# Mutating a nanobody against a TfoX N-terminal domain-containing protein

## The starting design

The target is a TfoX N-terminal domain-containing protein from Tersicoccus, possibly a single domain of it, and the binder is a 126-residue nanobody. All structures and outcomes here are computational predictions, untested by experiment.

Target sequence: MGSGAELFERIAGDVATGPGVTRGRMFHAPDLRVHGKVFAFVGRDGRLIVKLPPERVQQVLAEGEGDLVELGGRRMREWVGLCGAASGDGAPDGAAAEGPGAGTGVERRWRAAVDDACAYVRRLHEP

Starting nanobody: QVQLQESGGGLVQAGGSLTLSCAVSGLPSDVIATGWFRQAPGKEREFVAAIEYIYLRTYYTDSVKGRFTISRDNAKNTVFLQMNSLKPEDTAVYYCAALDLDTDADVGDESAYDYWGQGTQVTVSS

Folding the sequences together gives this model.
């Protein structure tokens, strides 16, 4: 029972209402697609994996918010994994954890990353 | 473009072993699975084995379970098919194929694979 998967389902429910955005599955992992192209999914370790421009991937890594993604033994320059809840980003004792219904710092970062990935992939695959 | 190069095919006696390799190259690529298919003379191409890179799950057709093992070498971007206890029925051209992120993933469905190698012959003699 992965908390990252639950968070992704909430975010996907909101994002899938956007133009051209759909939900799909890779194997058994739910994903988000824009114009049929995957831009976000949850990996087996509960991380959010999103497609972003390389400079944005490097920014996320430099800020300590995520890790490089390897698929099939290949380091993927346009993909980054964002840490899930309870990683040490300050959510348990930070101001972002102020109430049960309030968004967490992780949720805010995940939503921003998903929005950015959607915009990037939409731009790549529109005339 | 993604490119696939099979190697390791050949002639082997029944009961023997053989290791096939598939080198995957070409950047940038969002390949999420590598599969092996085979085609015996006069037959349709059939699924043999696959490994997907999201959850690192492996899949095998029933006739090869327990005899074949698919694996990967992270350092070389290479996928292997270790074939043990070979039978004459395993004689076929073996094809490596790669599946891209932008398709619905069914590792056993050859129509889902976007990239294909040229094949390598495996012949198992009695």
């Amino acid at each position: 029972m992965g908390s990252g998967a639950e968070l992704f389902e909430r975010i996907a429910g909101d994002v899938a209402t956007g133009p051209g955005v759909t939900r799909g599955r890779m194997f058994h992992a739910p994903d988000l697609r824009v114009h049929g192209k995957v831009f976000a999914f949850v990996g087996r370790d509960g991380r959010l994996i999103v497609k972003l421009p390389p400079e944005r991937v490097q920014q996320v890594l430099a800020e300590g918010e995520g890790d490089l993604v390897e698929l099939g033994g290949r380091r993927m320059r346009e993909w980054v994994g964002l840490c899930g809840a309870a990683s040490g980003d300050g959510a348990p004792d930070g101001a972002a954890a102020e109430g049960p219904g309030a968004g967490t710092g992780v949720e805010r970062r995940w939503r921003a990353a998903v929005d950015d990935a959607c915009a990037y992939v939409r731009r790549l695959h529109e005339p | 473009q993604v490119q696939l190069q099979e190697s390791g095919g050949g002639l082997v006696q029944a009961g023997g072993s053989l290791t096939l390799s598939c080198a995957v190259s070409g950047l940038p690529s969002d390949v999420i699975a590598t599969g092996w298919f085979r085609q015996a003379p006069g037959k349709e191409r059939e699924f043999v084995a696959a490994i997907e890179y999201i959850y690192l799950r492996t899949y095998y057709t029933d006739s090869v379970k327990g005899r074949f093992t698919i694996s990967r070498d992270n350092a070389k971007n290479t996928v292997f098919l270790q074939m043990n206890s070979l039978k004459p029925e395993d004689t076929a051209v073996y094809y490596c194929a790669a599946l891209d992120l932008d398709t619905d993933a069914d590792v056993g469905d050859e129509s889902a694979y976007d990239y294909w190698g040229q094949g390598t012959q495996v012949t198992v003699s009695s």

Residues are numbered sequentially along each chain, not by an antibody scheme.

All three CDRs meet the target. Nanobody I32, E52, I54, A105 and V107 gather around target F27, while L101 rests on target M26, V38 and W79. Nanobody Y53 and Y55 reach target L71/G72 and A29/G43/R44, respectively. Nanobody D30, D102 and D104 form salt bridges with target K51, K37 and R33, in that order, and the framework touches target G72 to R74.

Each design mutates the working design, the best so far, and is compared with it.

## Design 1: L27D/Y55L

L27D/Y55L is a poorer predicted binder and is set aside. In CDR1, L27 only grazes target R74 and R77, whereas CDR2's Y55 lies against target A29, G43 and R44, with a backbone hydrogen bond to R44. The variant has no reliable pose, but losing the broad aromatic ring is a plausible cost.

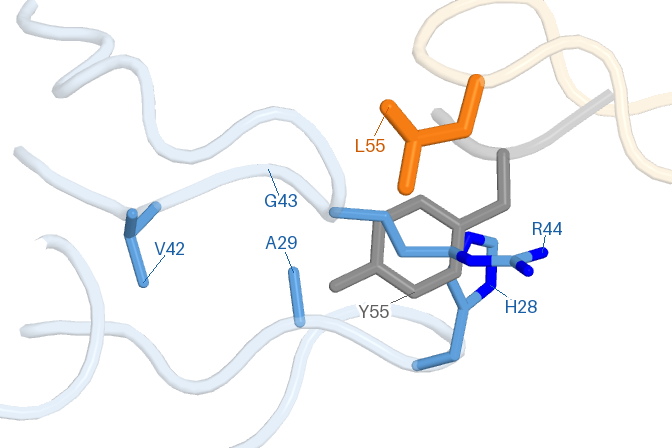
Y55L beside target A29, G43 and R44, with the old side chain gray, the new one orange and target residues blue. Here and below, any dashes link polar atoms that lie close in one sampled model; the text goes by what most predictions agree on, which may be fewer bonds.

## Design 2: V31D/Y55I/L101M

The calculation disfavors V31D/Y55I/L101M, and the starting design stays. Besides removing Y55, it puts a charge at V31, which skims target R74, and a flexible methionine at CDR3's L101, which sits on target M26, V38 and W79. The model cannot place this variant confidently, so the cause is unresolved.

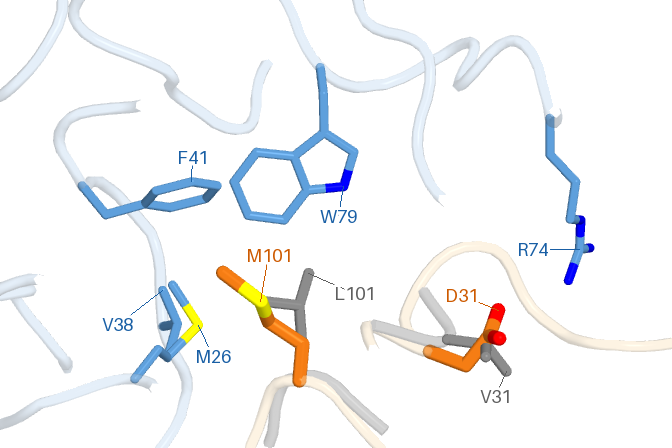
L101M and V31D, laid onto the earlier pose, near target M26, V38, R74 and W79.

## Design 3: S29D/D104T

S29D/D104T is about level by the score and is not kept. S29 lightly touches target R74 and M76, and threonine cannot reproduce D104's salt bridge with target R33. That bridge may be dispensable, though the variant's pose is too uncertain to interpret.

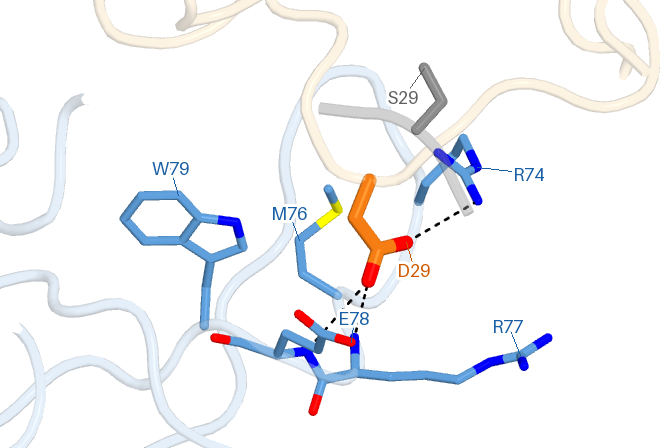
S29D near target R74, M76 and W79.

## Design 4: E52M/Y53N/I54L

With E52M/Y53N/I54L, the modelled interface deteriorates, and the mutations are dropped. These CDR2 residues cover a largely nonpolar surface: E52 meets target F27, Y53 target L71 and G72, and I54 target M26, F27 and F41. Reshaping all three may spoil the fit, but no dependable pose shows how.

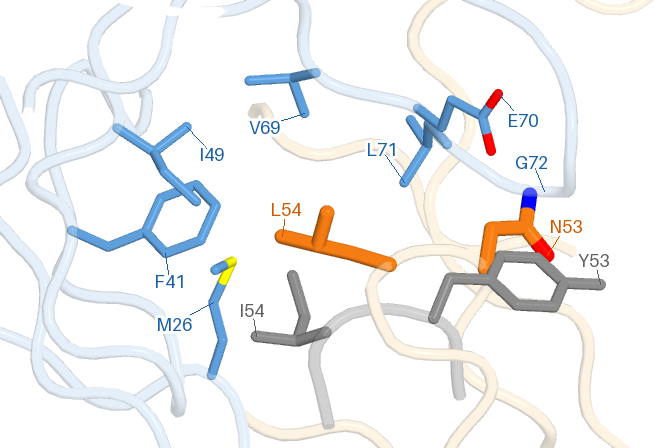
I54L and Y53N near target M26, F41, L71 and G72.

## Design 5: S29D

S29D alone leaves the calculation essentially unmoved and is not adopted. Aspartate might complement target R74, which the serine brushes, but the placement is uncertain and no benefit appears in this background.

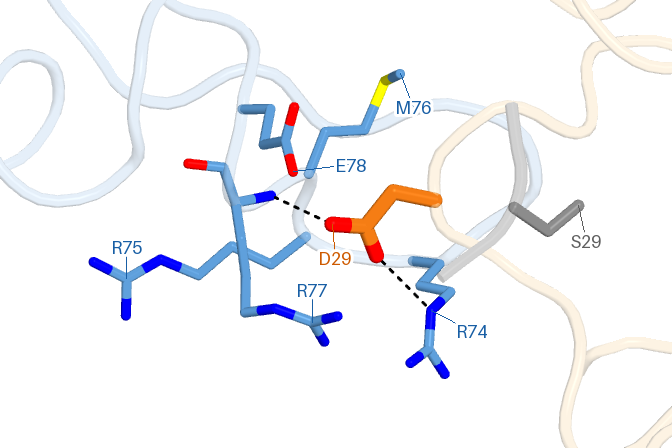
S29D alongside target R74, M76 and R77.

## Design 6: L27G/L56I/R57N

L27G/L56I/R57N is a comparable predicted binder, so the starting design remains. Position 27 still skims target R74 but leaves R77, position 56 loses its faint touch on target R44, and position 57 still grazes target H28. Such marginal contacts probably contribute little.

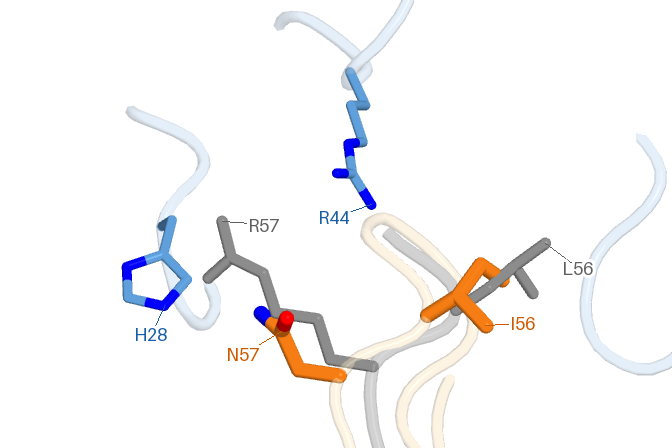
R57N and L56I near target H28 and R44.

## Design 7: D30Y/Y55D/D102L

D30Y/Y55D/D102L is inferior by the score and is discarded. It removes the carboxylates that pair with target K51 and K37, one of which, D30, also hydrogen-bonds to target W79. It also trades the Y55 ring for a small charged group. Any of these could matter, and no trustworthy pose separates them.

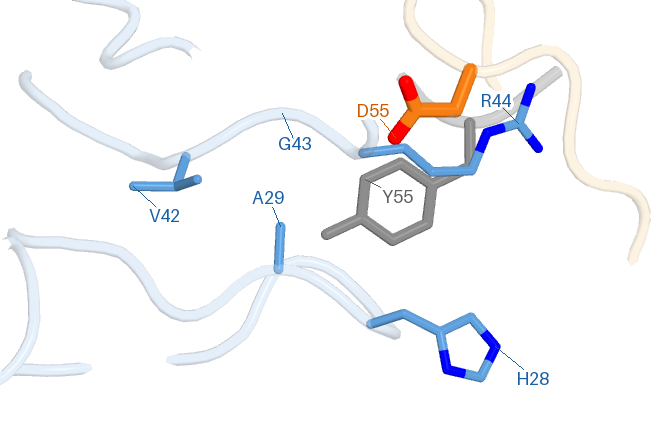
Y55D near target A29, G43 and R44.

## Design 8: V31I/L101I/D102N

V31I/L101I/D102N is favored by the calculation and becomes the working design. I31 adds a light touch on target L71 to that on R74, and I101 keeps leucine's contacts with target M26, V38 and W79. N102 gives up the salt bridge to target K37 but still lies against it. It gains a hydrogen bond from its own backbone to target R33 and another to the backbone of target V38.

An amide can both donate and accept hydrogen bonds, which may suit this strand edge, although no mutation here is tested alone.

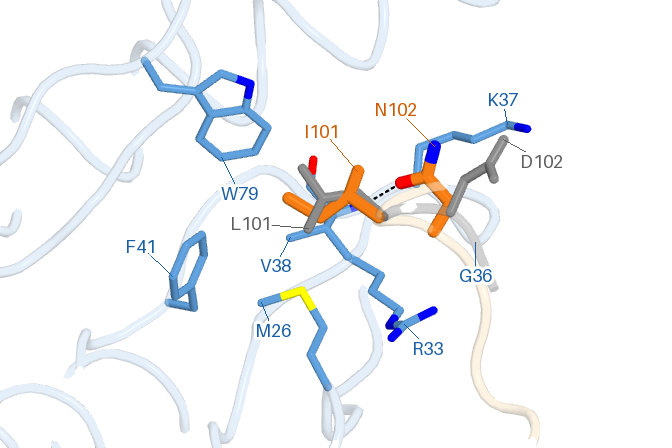
L101I and D102N among target M26, R33, K37, V38 and W79.

## Design 9: Y53F/I54M/V107I

The modelled interface worsens with Y53F/I54M/V107I, which is not kept. F53 retains target G72 but loses L71, and position 54 shifts from target F27 and L71 to F41. I107 stays on target F27, while framework R72 leaves target G72. Thinner coverage of the target's L71/G72 region may explain the decline.

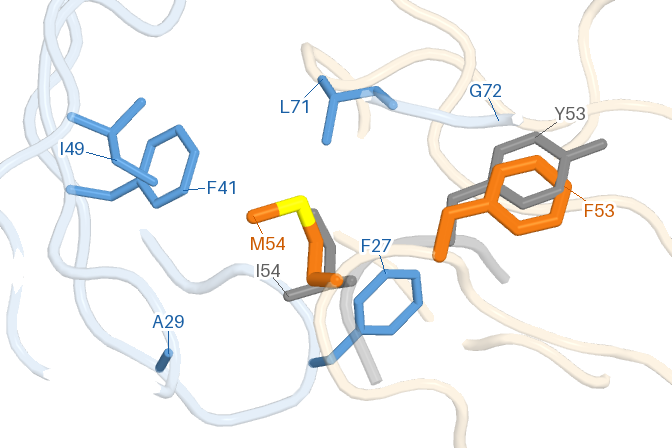
I54M and Y53F near target F27, F41, L71 and G72.

## Design 10: I54F/L99I

I54F/L99I gives a poorer predicted binder, leaving the working design in place. F54 keeps target L71 and reaches M26 and F41 but leaves F27, and CDR3 position 99 loses its slight contact with that same ring. A larger side chain with more neighbors does not necessarily fit better.

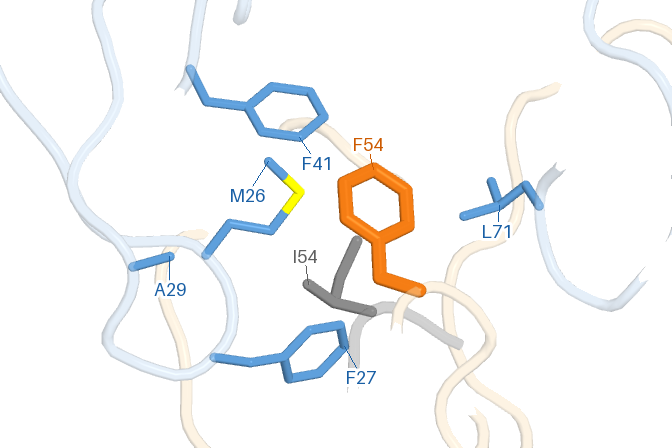
I54F among target M26, F27, F41 and L71.

## Design 11: Y55T/V107M

The calculation strongly disfavors Y55T/V107M, and it is dropped. In the working design, Y55 leans on target H28 and R44, and V107 on target F27. Threonine may be too short and methionine poorly shaped for these sites, but the variant cannot be reliably positioned.

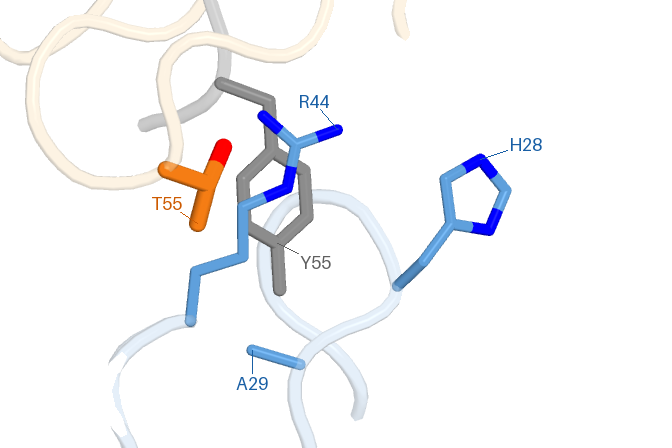
Y55T near target H28, A29 and R44.

## Design 12: D30E

D30E is a better predicted binder and is carried forward. Glutamate preserves the salt bridge to target K51, the packing on target M76 and W79, and the hydrogen bond to W79, despite approaching the like-charged target E78. Elsewhere, L99 settles onto target F27 and I54 leaves target L71. The gain belongs to this single mutation. The extra methylene may ease the reach to K51, though the contacts do not establish why it helps.

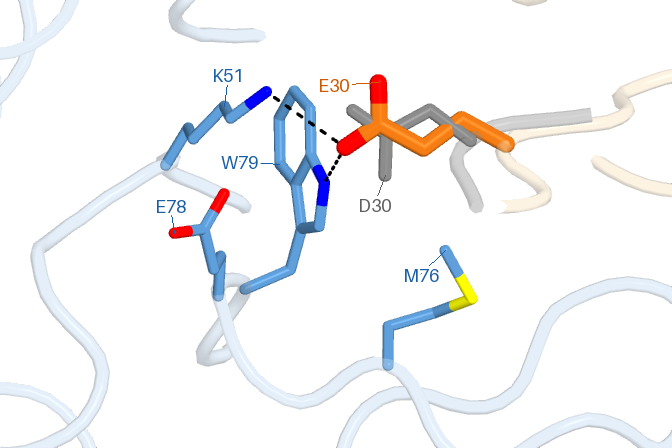
D30E beside target K51, M76, E78 and W79.

## Design 13: Y59K/I101R/V107T

Y59K/I101R/V107T is far inferior by the score and is rejected. Y59 only brushes target F27 and H28, but I101 occupies the nonpolar patch of target M26, V38 and W79, and V107 covers F27. Charged or polar groups probably suit these surfaces badly, although no credible pose confirms it.

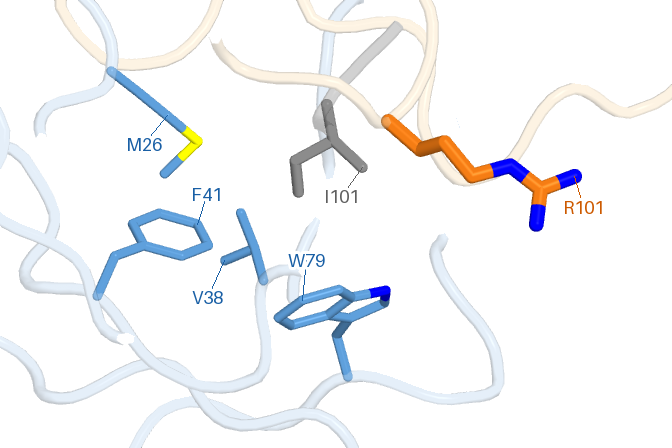
I101R, laid onto the earlier pose, among target M26, V38, F41 and W79.

## Design 14: R57N/D104T

The modelled interface holds roughly steady with R57N/D104T, which is not adopted. R57's hydrogen bond and packing with target H28 shrink to a graze. D104, by now only skimming target R25 and R33, becomes a threonine skimming R33, while the T103 backbone gains a hydrogen bond to R33. Neither original side chain appears essential.

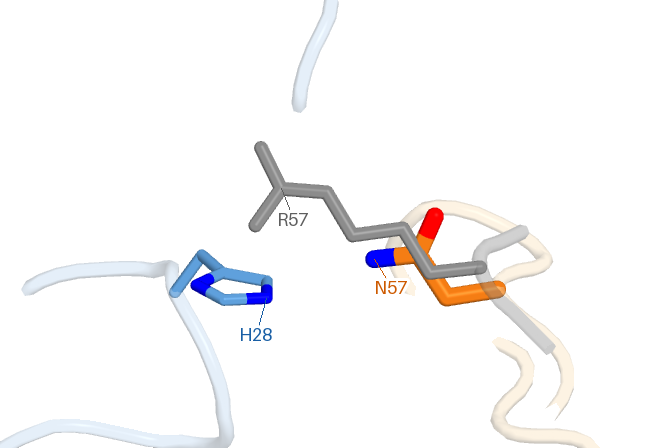
R57N next to target H28.

## Design 15: S29D/E52D

With S29D/E52D, the modelled interface improves, and this becomes the working design. Position 29 exchanges a hydrogen bond to target R74 for packing on target M76 and W79 and hydrogen bonds to the backbone of target R77 and E78. D52 stays on target F27.

Nearby, L27 packs against target R74, the P28 backbone hydrogen-bonds to it, and I54 regains target L71. E30 loses its M76 contact and W79 hydrogen bond, but also moves away from target E78.

Carboxylates readily accept hydrogen bonds from backbone NH groups, so D29 may anchor CDR1. However, S29D alone was neutral earlier, so any benefit may depend on E52D or the intervening mutations.

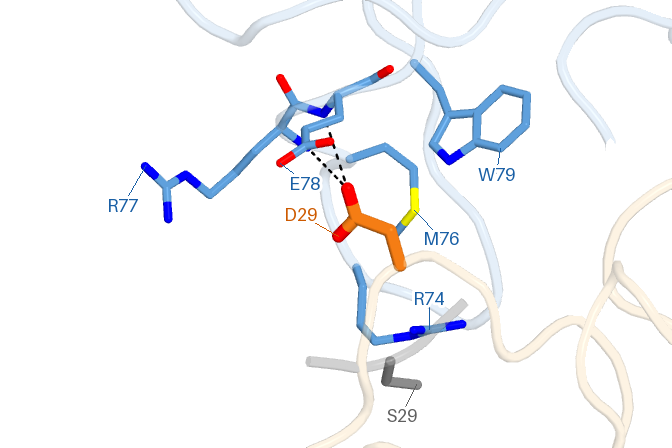
S29D beside target M76, R77, E78 and W79.

## Design 16: P28I/D106S/D109S

P28I/D106S/D109S is disfavored by the calculation and is not retained. I28 packs on target R74 in place of proline's backbone hydrogen bond. L27 also leaves R74, and D29 loses its bonds to target R77 and E78. In CDR3, position 106 loses a faint touch on target H28, and position 109 has no lasting contact either way. Proline's rigidity may help hold CDR1 in shape.

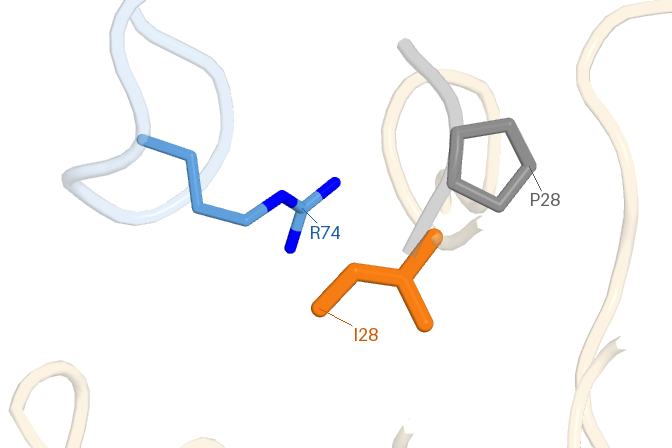
P28I next to target R74.

## Design 17: I54R/R57W/N102K

I54R/R57W/N102K is a much poorer predicted binder and is discarded. It puts a charge where I54 meets target M26, F41 and L71, and replaces R57, which hydrogen-bonds to the backbone of target F27. K102 would also face the positive target R33 and K37. Charge burial and repulsion are plausible costs, but the pose is unresolved.

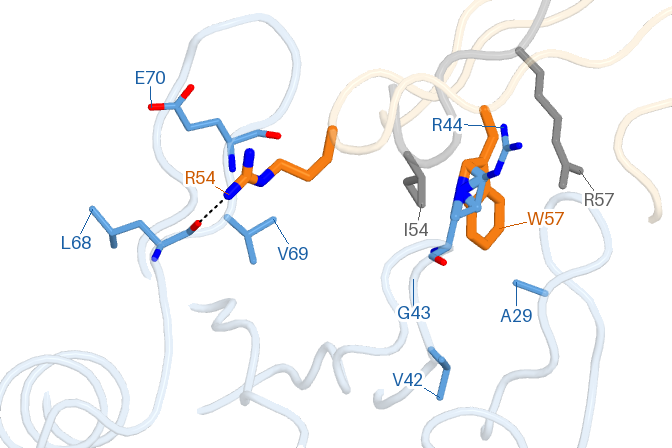
I54R and R57W, with target A29, R44, V69 and E70.

## Design 18: I31P/Y53K/N102H

The modelled interface deteriorates sharply with I31P/Y53K/N102H, and the working design stands. Proline lacks a backbone NH, which could disrupt I31's backbone hydrogen bond to target R74. Lysine removes the ring on target L71 and G72, and histidine may not reproduce N102's bonds. Without a reliable pose, these remain inferences.

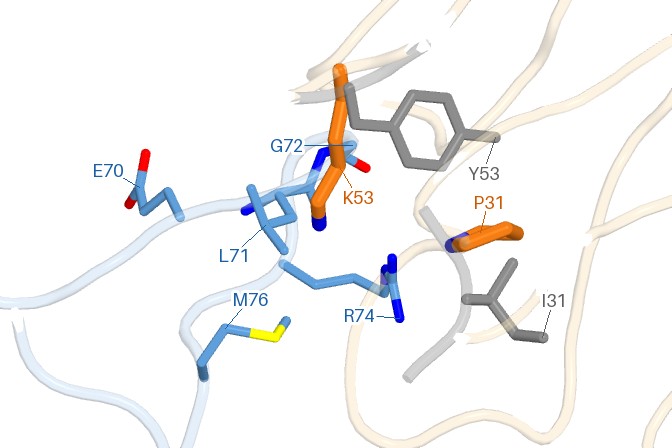
Y53K and I31P, laid onto the earlier pose, near target L71, G72 and R74.

## The final design

The best overall is design 15, carrying S29D/D30E/V31I/E52D/L101I/D102N. It is far superior to the start by the score, though its predicted interface is only moderately confident.

Final nanobody: QVQLQESGGGLVQAGGSLTLSCAVSGLPDEIIATGWFRQAPGKEREFVAAIDYIYLRTYYTDSVKGRFTISRDNAKNTVFLQMNSLKPEDTAVYYCAALDINTDADVGDESAYDYWGQGTQVTVSS

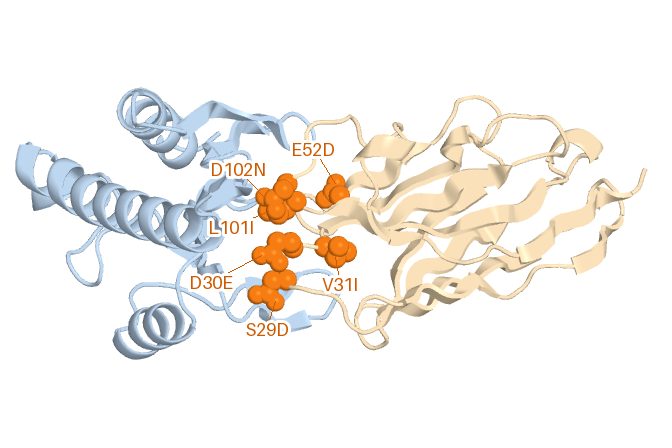
The final complex, with the target pale blue, the nanobody pale orange and side chains that differ from the start as orange spheres.

## What the target wants from a binder

The predictions favor nonpolar coverage of the target's hydrophobic surface. Nanobody I32, A33, L99 and V107 surround target F27, while isoleucines at 54 and 101 share target M26 and F41, with I101 extending to V38 and W79. Tyrosines suit positions 53 and 55, against target L71/G72 and A29/G43/R44.

Around this core, they favor well-placed polar groups. Glutamate at 30 pairs with target K51 and is the only individually demonstrated predicted gain. Aspartate at 29, adopted together with D52, meets the target's R77/E78 backbone, supported perhaps by P28. Neutral asparagine at 102 bonds to target R33 and V38. Positions 57 and 104 appear more tolerant.

The calculation argues against replacing Y53, I54 or Y55, and against positive charges at 54, 101 or 102. Every such design fares worse, although each carries other mutations, so these cautions are patterns rather than isolated effects.